The target, a DUF6265 family protein from Taibaiella or possibly one domain of it, had this sequence: MKRQLTLCSGIAALLLCSSWLPGKPDPMAKVSWLTGTWESKTSRGSLFEEWLRLNDSTLAGRSYVLHGKDTMVLETIRLCREDREWYYIPVVKDQNEGKPVKFRMINTEGEALVFENPEHDFPQVITYRKTGKDALIAEISGKAKGNARKETFPMKRIAGN

The starting binder was a 74-residue minibinder: QEEEEEEDEEWFRRILRRAFAALVQESGEKYTDELEDEFEKFLEEQFKKHKGDFTPDVLFNMLQALFEMYLKRR

Computed backbone of the complex, before any changes:
């Protein structure tokens, strides 16, 4: 029977109390710039995306919209380092055949994080392109039966550490 | 101005499309052309219903309607 996928709890933040000595490499250095809360804002409303460091190998992400005191979560994600590779892993609730959808990082240079799963229906590519210290463009893209598709979300950091 | 309204509409469309892709992914269902056609029809009905009223309340209502429509499929 199906349980929602087990994911790293937000409480795992207590495990992030460890400190590095000065000069020691941060194992999260490639992705740490993504942490914080990002907003794609218009005069008519906003899309938010929040990334939190859970431990030395995992960021937890979620996208949402706000309406008054209500939060409508659109997507929950883990960004995980396994065997020196980075994976973007959307949380899957009801369909757990033992195979989570994973997007493997394929761009290791520059200020873009690019994750790919060519066998996924849509999207096949997820991109976070840093365009400034407090600015990024998020993108989902791919092909649906031969037709190219892309959705982009320019975002600015609003709150974060 | 007319250009601002078109930009607001396109932004709403992008949000709703992203939310729909996430719903399909979470369900494990295949993202087929038929499913996308159904979603695009839903979008057009929502925009017709609200007649270019691009407010946070309308976006929230459209997202709620999207979740309800998708959940009723199965």
């Amino acid at each position: 029977m199906k349980r929602q996928l087990t994911l790293c709890s937000g409480i795992a933040a207590l495990l992030l109390c460890s400190s590095w000595l000065p000069g020691k490499p941060d194992p999260m250095a490639k992705v740490s710039w993504l942490t914080g809360t990002w907003e794609s804002k218009t005069s008519r409303g906003s899309l938010f995306e929040e990334w939190l460091r859970l431990n030395d190998s995992t960021l937890a992400g979620r996208s949402y919209v706000l309406h008054g005191k209500d939060t409508m979560v659109l997507e929950t994600i883990r960004l995980c380092r396994e065997d020196r590779e980075w994976y973007y892993i959307p949380v899957v609730k009801d369909q757990n055949e033992g195979k989570p959808v994973k997007f493997r990082m394929i761009n290791t240079e520059g200020e873009a994080l690019v994750f790919e799963n060519p066998e996924h229906d849509f999207p096949q590519v997820i991109t976070y392109r840093k365009t400034g210290k407090d600015a990024l463009i998020a993108e989902i893209s791919g092909k649906a039966k031969g037709n190219a598709r892309k959705e982009t979300f320019p975002m600015k950091r609003i709150a974060g550490n | 101005q007319e250009e601002e309204e078109e930009e607001d509409e396109e932004w709403f469309r992008r949000i709703l499309r992203r939310a729909f892709a996430a719903l399909v992914q979470e369900s494990g269902e295949k993202y087929t052309d038929e499913l996308e056609d159904e979603f695009e029809k839903f979008l057009e009905e929502q925009f017709k219903k609200h007649k270019g009223d691009f407010t946070p309340d309308v976006l929230f209502n459209m997202l709620q309607a999207l979740f309800e429509m998708y959940l009723k499929r199965r």

The site lay mainly on the target's strands. Binder helix 1 ran past target Leu47 and Phe153 and the acidic pair Glu49 and Glu75, while helix 3 covered target Val65, His67, Met72 and Leu74. Target loops supplied Arg44, Asp121, Phe122 and Lys145 at the edges.

All structures and changes in binding described here were computed, not measured. Each design was built on the best one so far, called the template, and compared with it. Mutations always refer to the binder.

The first design carried A22K, at a helix 1 alanine that rested against target Glu75. Predicted affinity was lower. The lysine still touched Glu75 but formed no salt bridge with it, so the position probably offered too little room to put a long, charged side chain to use.

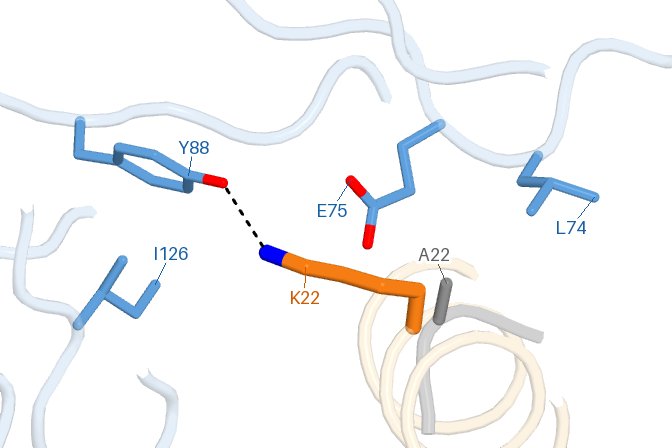
A22K near target Leu74 and Glu75, with the old side chain in gray, the new one in orange and target residues in blue. Each close-up shows one of several predicted models, with close polar atoms joined by dashes; the discussion ignores those that don't recur across predictions.

A22V/Y31I changed the same alanine along with a loop tyrosine, which lay against target Phe122 and made a backbone hydrogen bond to target Asp121. The pair came out behind in the prediction. Val22 still met Glu75 and Ile31 kept the hydrogen bond, but the Phe122 contact disappeared, as did those of binder Gln25 with target His120 and binder Gln64 with target Met72. Crowding by the branched valine or loss of the aromatic ring could each have been responsible.

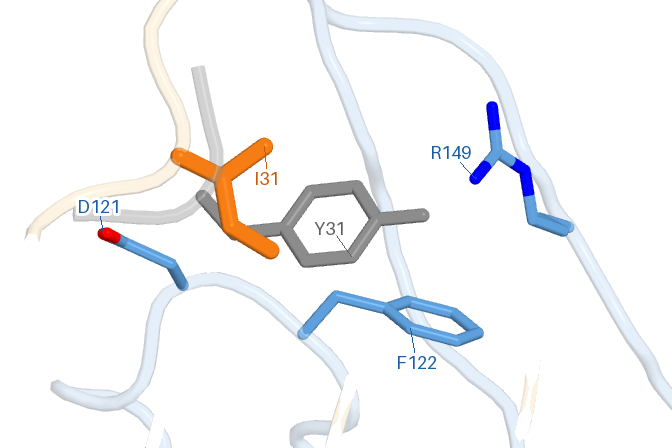
Y31I beside target Asp121, Phe122 and Arg149.

F67L shortened a helix 3 side chain that lay on target Met72 and Leu74. It was predicted to be harmless, though no improvement, and was not kept. Leu67 made no lasting contact with the target, while binder Arg18 settled against target Glu75 and binder Gln25 hydrogen-bonded to target His120. Either the ring contributed little or these adjustments made up for it.

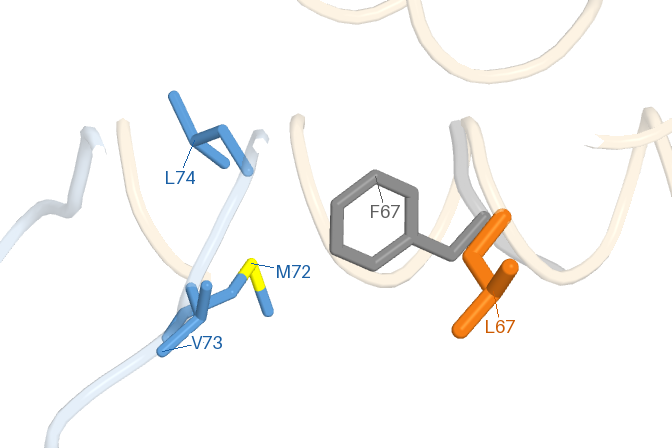
F67L near target Met72, Val73 and Leu74.

I15R replaced a helix 1 isoleucine that sat on target Leu47 and Phe153. The predicted loss was large, and the binder could no longer be placed with confidence. The likely cause was a long, charged group forced into a hydrophobic patch, where it would give up water without finding a partner.

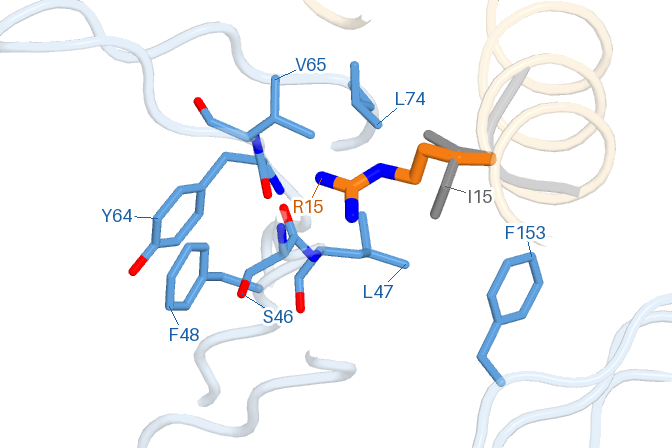
I15R overlaid on the template's pose, among target Leu47, Val65, Leu74 and Phe153.

R18K/Y31N/F60L touched three regions. In helix 1, Arg18 had lain on target Leu47 and Phe153 and formed salt bridges with target Glu49 and Glu75. Tyr31 had met target Asp121 and Phe122, and Phe60 in helix 3 had met target His67, Asp70 and Met72. Predicted affinity was about unchanged, so the template stayed. Lys18 reproduced the arginine's contacts, whereas Asn31 lost Phe122 and Leu60 lost Asp70. Binder Glu26 and Glu40 gained salt bridges to target Lys93 and Lys145, respectively, and binder Glu36 lost its bridge to target Arg149. Gains and losses may have cancelled.

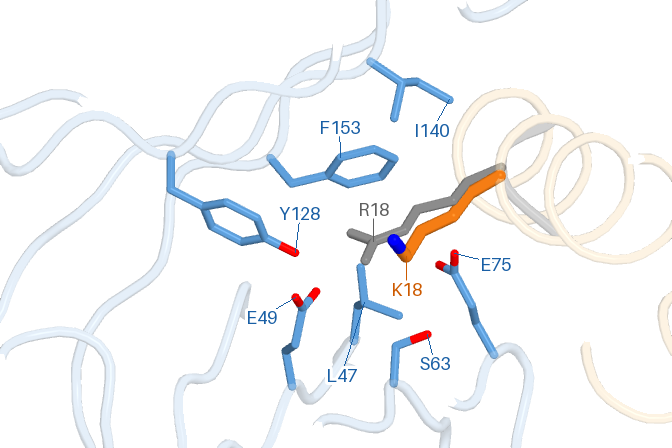
R18K among target Leu47, Glu49, Glu75 and Phe153.

T55D/D57E/F60W centered on the start of helix 3. Thr55, in the preceding loop, had only grazed target Arg44, Asp57 had hydrogen-bonded to target His67, and Phe60 had covered target His67, Asp70 and Met72. This design came out ahead in the prediction and became the template. Asp55 remained marginal, and Glu57 touched His67 without the hydrogen bond. Trp60 kept the phenylalanine's partners and also reached target Val65, Leu66 and Thr71. The broad indole ring was the most plausible source of the gain, although it was not tested alone.

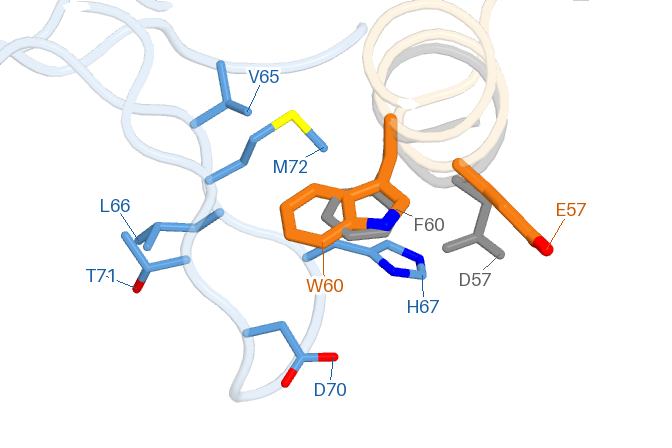
F60W and D57E beside target Val65, His67, Asp70 and Met72.

Q25R altered a helix 1 glutamine that now lay against target Pro90, Val101 and His120. The prediction was essentially level, and the glutamine was retained. Arg25 formed a salt bridge with target Glu75 and exchanged Val101 for Phe103, while binder Glu26 and Lys30 picked up contacts with target Thr76 and Asp121. A new ion pair may add little when the cost of stripping water from its charges offsets their attraction.

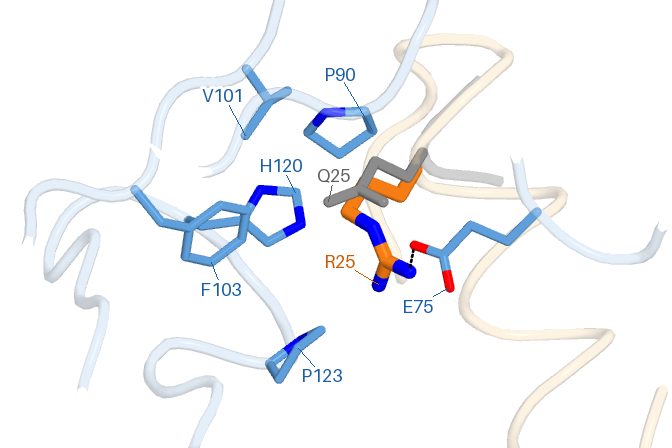
Q25R among target Glu75, Pro90, Val101, Phe103 and His120.

In F54Y/W60I, a loop phenylalanine resting on target Arg44 was changed together with the tryptophan that spanned target Val65 to Met72. The combination was predicted to be harmful. Tyr54 still lay on Arg44, but Ile60 reached only Val65 and His67. Binder Leu63 also lost Val65, although binder Arg17 gained a salt bridge to target Glu151. The reduced coverage at position 60 seemed the likelier cause, with the caveat that an earlier design had tolerated leucine there in place of phenylalanine.

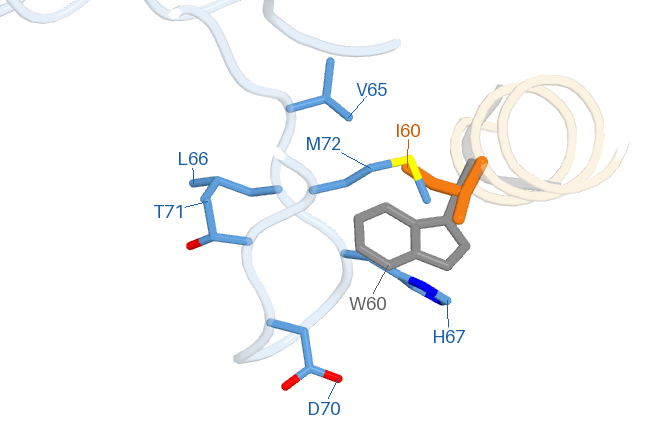
W60I beside target Val65, His67, Asp70 and Met72.

P56A replaced a proline at the start of helix 3 that leaned on target Arg44. Predicted affinity was higher, and the mutation was carried forward. Ala56 formed a backbone-to-backbone hydrogen bond with Arg44, and binder Trp11 gained a hydrogen bond to target Ser40. Proline has no amide hydrogen to donate, so replacing it probably freed the main chain to pair with the target loop.

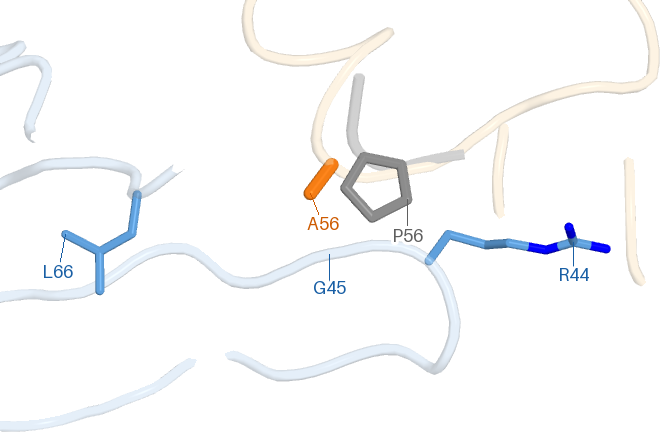
P56A near target Arg44, Gly45 and Leu66.

A22D/E36Q/L63M placed a mutation in each helix. Ala22 had faced target Glu75, Glu36 had touched target Lys145 and paired with target Arg149, and Leu63 had sat on target Val65, Met72 and Leu74. The design fell far behind in the prediction, with no reliable bound arrangement. An aspartate beside Glu75 would add both bulk and charge repulsion, in keeping with the earlier predicted losses when Ala22 was enlarged. The other two mutations could not be ruled out.

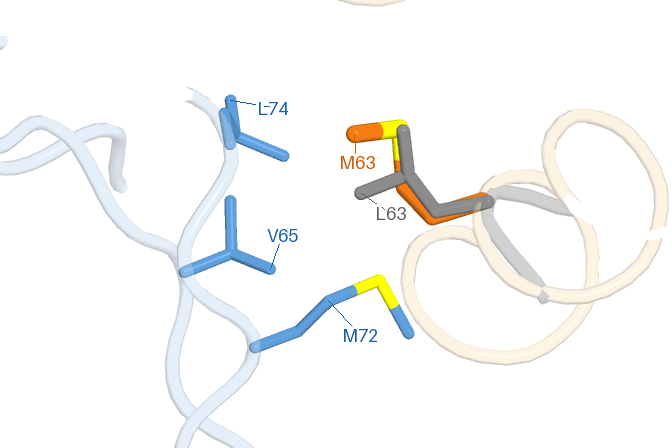
L63M against target Val65, Met72 and Leu74.

R18Q removed the charge of an arginine that, in this template, bridged target Glu49 and Glu75 and lay against target Ile140 and Phe153. Predicted affinity was much lower. Gln18 hydrogen-bonded to target Ser63 and Glu75 but kept neither the salt bridges nor the hydrophobic contacts. Binder Trp11 also lost its bond to target Ser40, and binder Gln25 left target His120. Neutral hydrogen bonds were apparently a poor substitute for what the arginine provided.

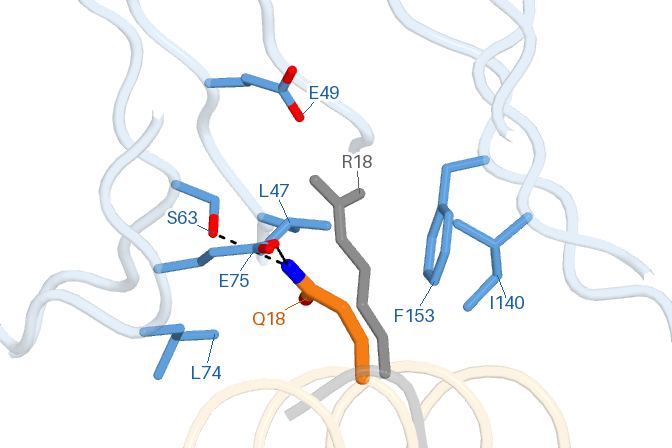
R18Q among target Glu49, Ser63, Glu75 and Phe153.

R18L exchanged the same arginine, with its acidic and hydrophobic partners, for a purely nonpolar residue. The prediction showed no real change, and the template was kept. Leu18 settled on target Leu47 and Phe153, and binder Gln25 hydrogen-bonded to target Glu75, while the Trp11 bond to target Ser40 was again lost. Charge was therefore not essential here, perhaps because good hydrophobic packing could stand in for it.

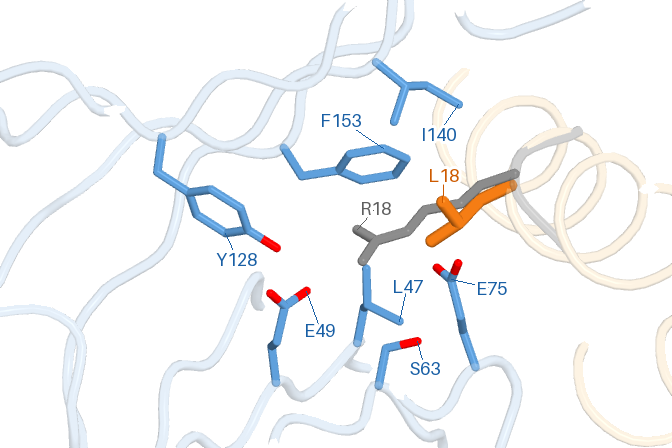
R18L among target Leu47, Glu49, Glu75 and Phe153.

R18K, now on its own, offered a different cation to target Glu49 and Glu75 in place of the bridging arginine. It was predicted to be harmless but gave no gain, so Arg18 stayed. Lys18 paired with Glu75 and lay on target Leu47 and Phe153, and binder Gln25 again bonded to Glu75. Arginine, lysine and leucine all touched Phe153 and glutamine did not, which suggested that nonpolar contact was what the tolerated residues shared.

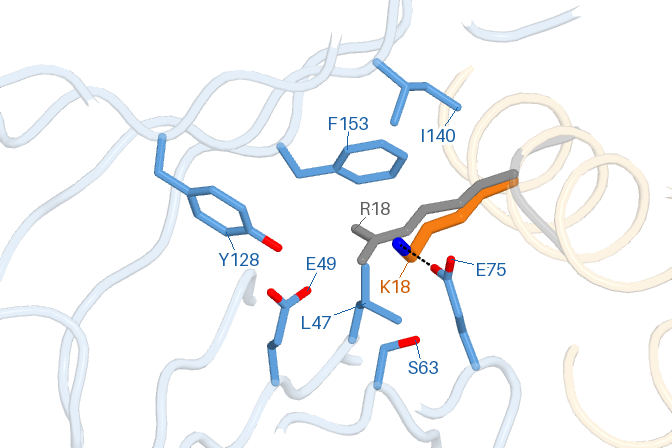
R18K beside target Glu49, Glu75, Ile140 and Phe153.

R18L/L59H combined leucine at that arginine's position with a change to a helix 3 leucine that only brushed target Val65. A large predicted loss followed, and no dependable complex emerged. Because R18L alone had been neutral on this template, suspicion fell on L59H, alone or in combination. Its slight target contact did not explain the result, but Leu59 may have helped hold the binder's helices together.

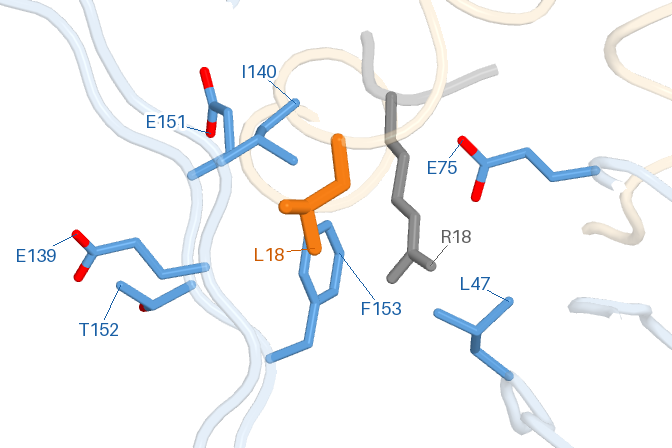
R18L overlaid on the template's pose, near target Leu47, Glu75, Ile140 and Phe153.

W11F trimmed a helix 1 tryptophan that hydrogen-bonded to target Ser40 and lay across target Ser40, Thr42, Gly45 and Ser46. The mutation was predicted to be helpful and joined the template. Phe11 kept the packing on Ser40, Thr42 and Ser46 but lost Gly45 and the hydrogen bond. The contacts alone did not account for the gain, though a smaller ring may have fitted more easily against these short side chains.

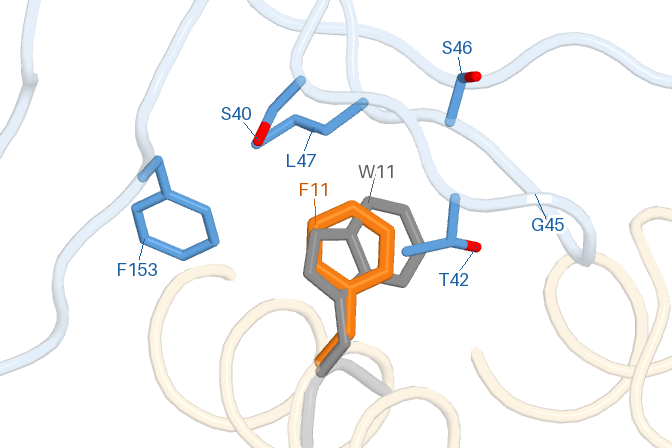
W11F near target Ser40, Thr42, Ser46 and Phe153.

F12D changed the neighboring phenylalanine, which rested on target Arg44. Predicted affinity was far lower. Despite its complementary charge, Asp12 only skimmed target Thr42 and Arg44. Binder Asp8 traded its salt bridge with Arg44 for a hydrogen bond to target Ser43, binder Phe11 shifted from target Ser46 toward Phe153, and binder Arg18 lost its packing on target Glu75. The ring had probably supported both the Arg44 contact and the seating of helix 1.

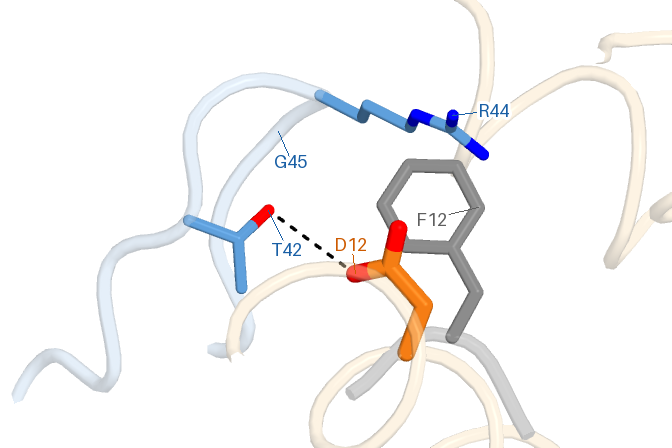
F12D near target Thr42, Arg44 and Gly45.

D8S/E36V removed two acidic side chains. Asp8 in helix 1 had formed a salt bridge with target Arg44, and Glu36 in helix 2 had paired with target Arg149 and touched target Lys145. The result was a predicted gain, and both mutations entered the template. Ser8 still touched Arg44 and Val36 still touched Lys145, the salt bridges were gone, and binder Phe11 now reached target Phe153. Those peripheral ion pairs were apparently dispensable, and closer hydrophobic packing may have helped, but neither mutation could be credited separately.

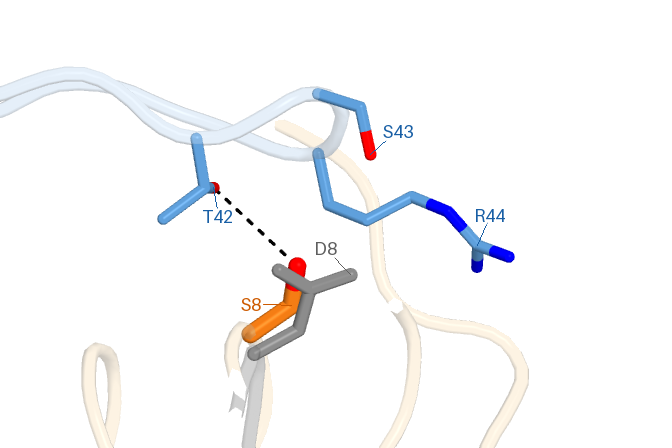
D8S beside target Thr42, Ser43 and Arg44.

F11P/S27K changed two helix 1 residues. Phe11 had lain on target Ser40, Thr42, Ser46 and Phe153, whereas Ser27 had no consistent target contact. The design was predicted to be very harmful, left the binder's placement uncertain, and was dropped. Proline was the likelier cause, since it would both remove the aromatic surface and disrupt the helix, although S27K was never tested separately.

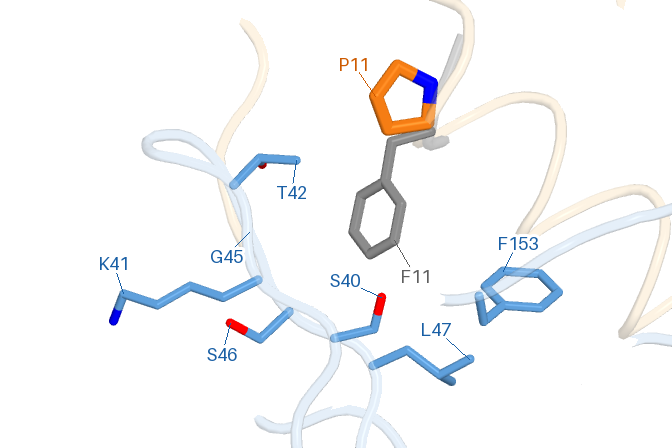
F11P overlaid on the template's pose, near target Ser40, Thr42, Ser46 and Phe153.

The best design overall was the one produced by D8S/E36V. It carried D8S/W11F/E36V/T55D/P56A/D57E/F60W relative to the start, with a confidently modelled interface and much higher predicted affinity.

Its sequence was: QEEEEEESEEFFRRILRRAFAALVQESGEKYTDELVDEFEKFLEEQFKKHKGDFDAEVLWNMLQALFEMYLKRR

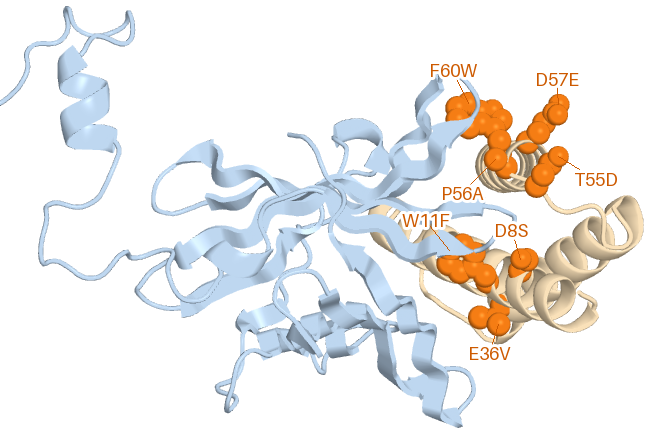
The final complex, with the target in pale blue, the binder in pale orange and side chains that differ from the start as orange spheres.

For this target, the predictions favored a nonpolar face on binder helix 1: phenylalanine rather than tryptophan at 11, phenylalanine at 12 against target Arg44, and isoleucine at 15 on target Leu47. Position 18 needed a side chain able to lie on target Phe153, with arginine, lysine and leucine all serving, and position 22 did best as a small alanine beside target Glu75. On helix 3, they favored a free backbone amide at 56 for pairing with target Arg44 and, less certainly, a broad tryptophan at 60 across target Val65 to Met72. The best design also kept Leu59 and Leu63, while binder position 67 tolerated a smaller residue.

The predictions argued against arginine at 15, aspartate at 12, glutamine at 18 and larger residues at 22, and probably against proline at 11 and histidine at 59. Peripheral salt bridges appeared to count for little, since adding one at 25 brought no predicted gain and those at 8 and 36 could be given up. Close packing and an available backbone hydrogen bond were the better guides to predicted affinity.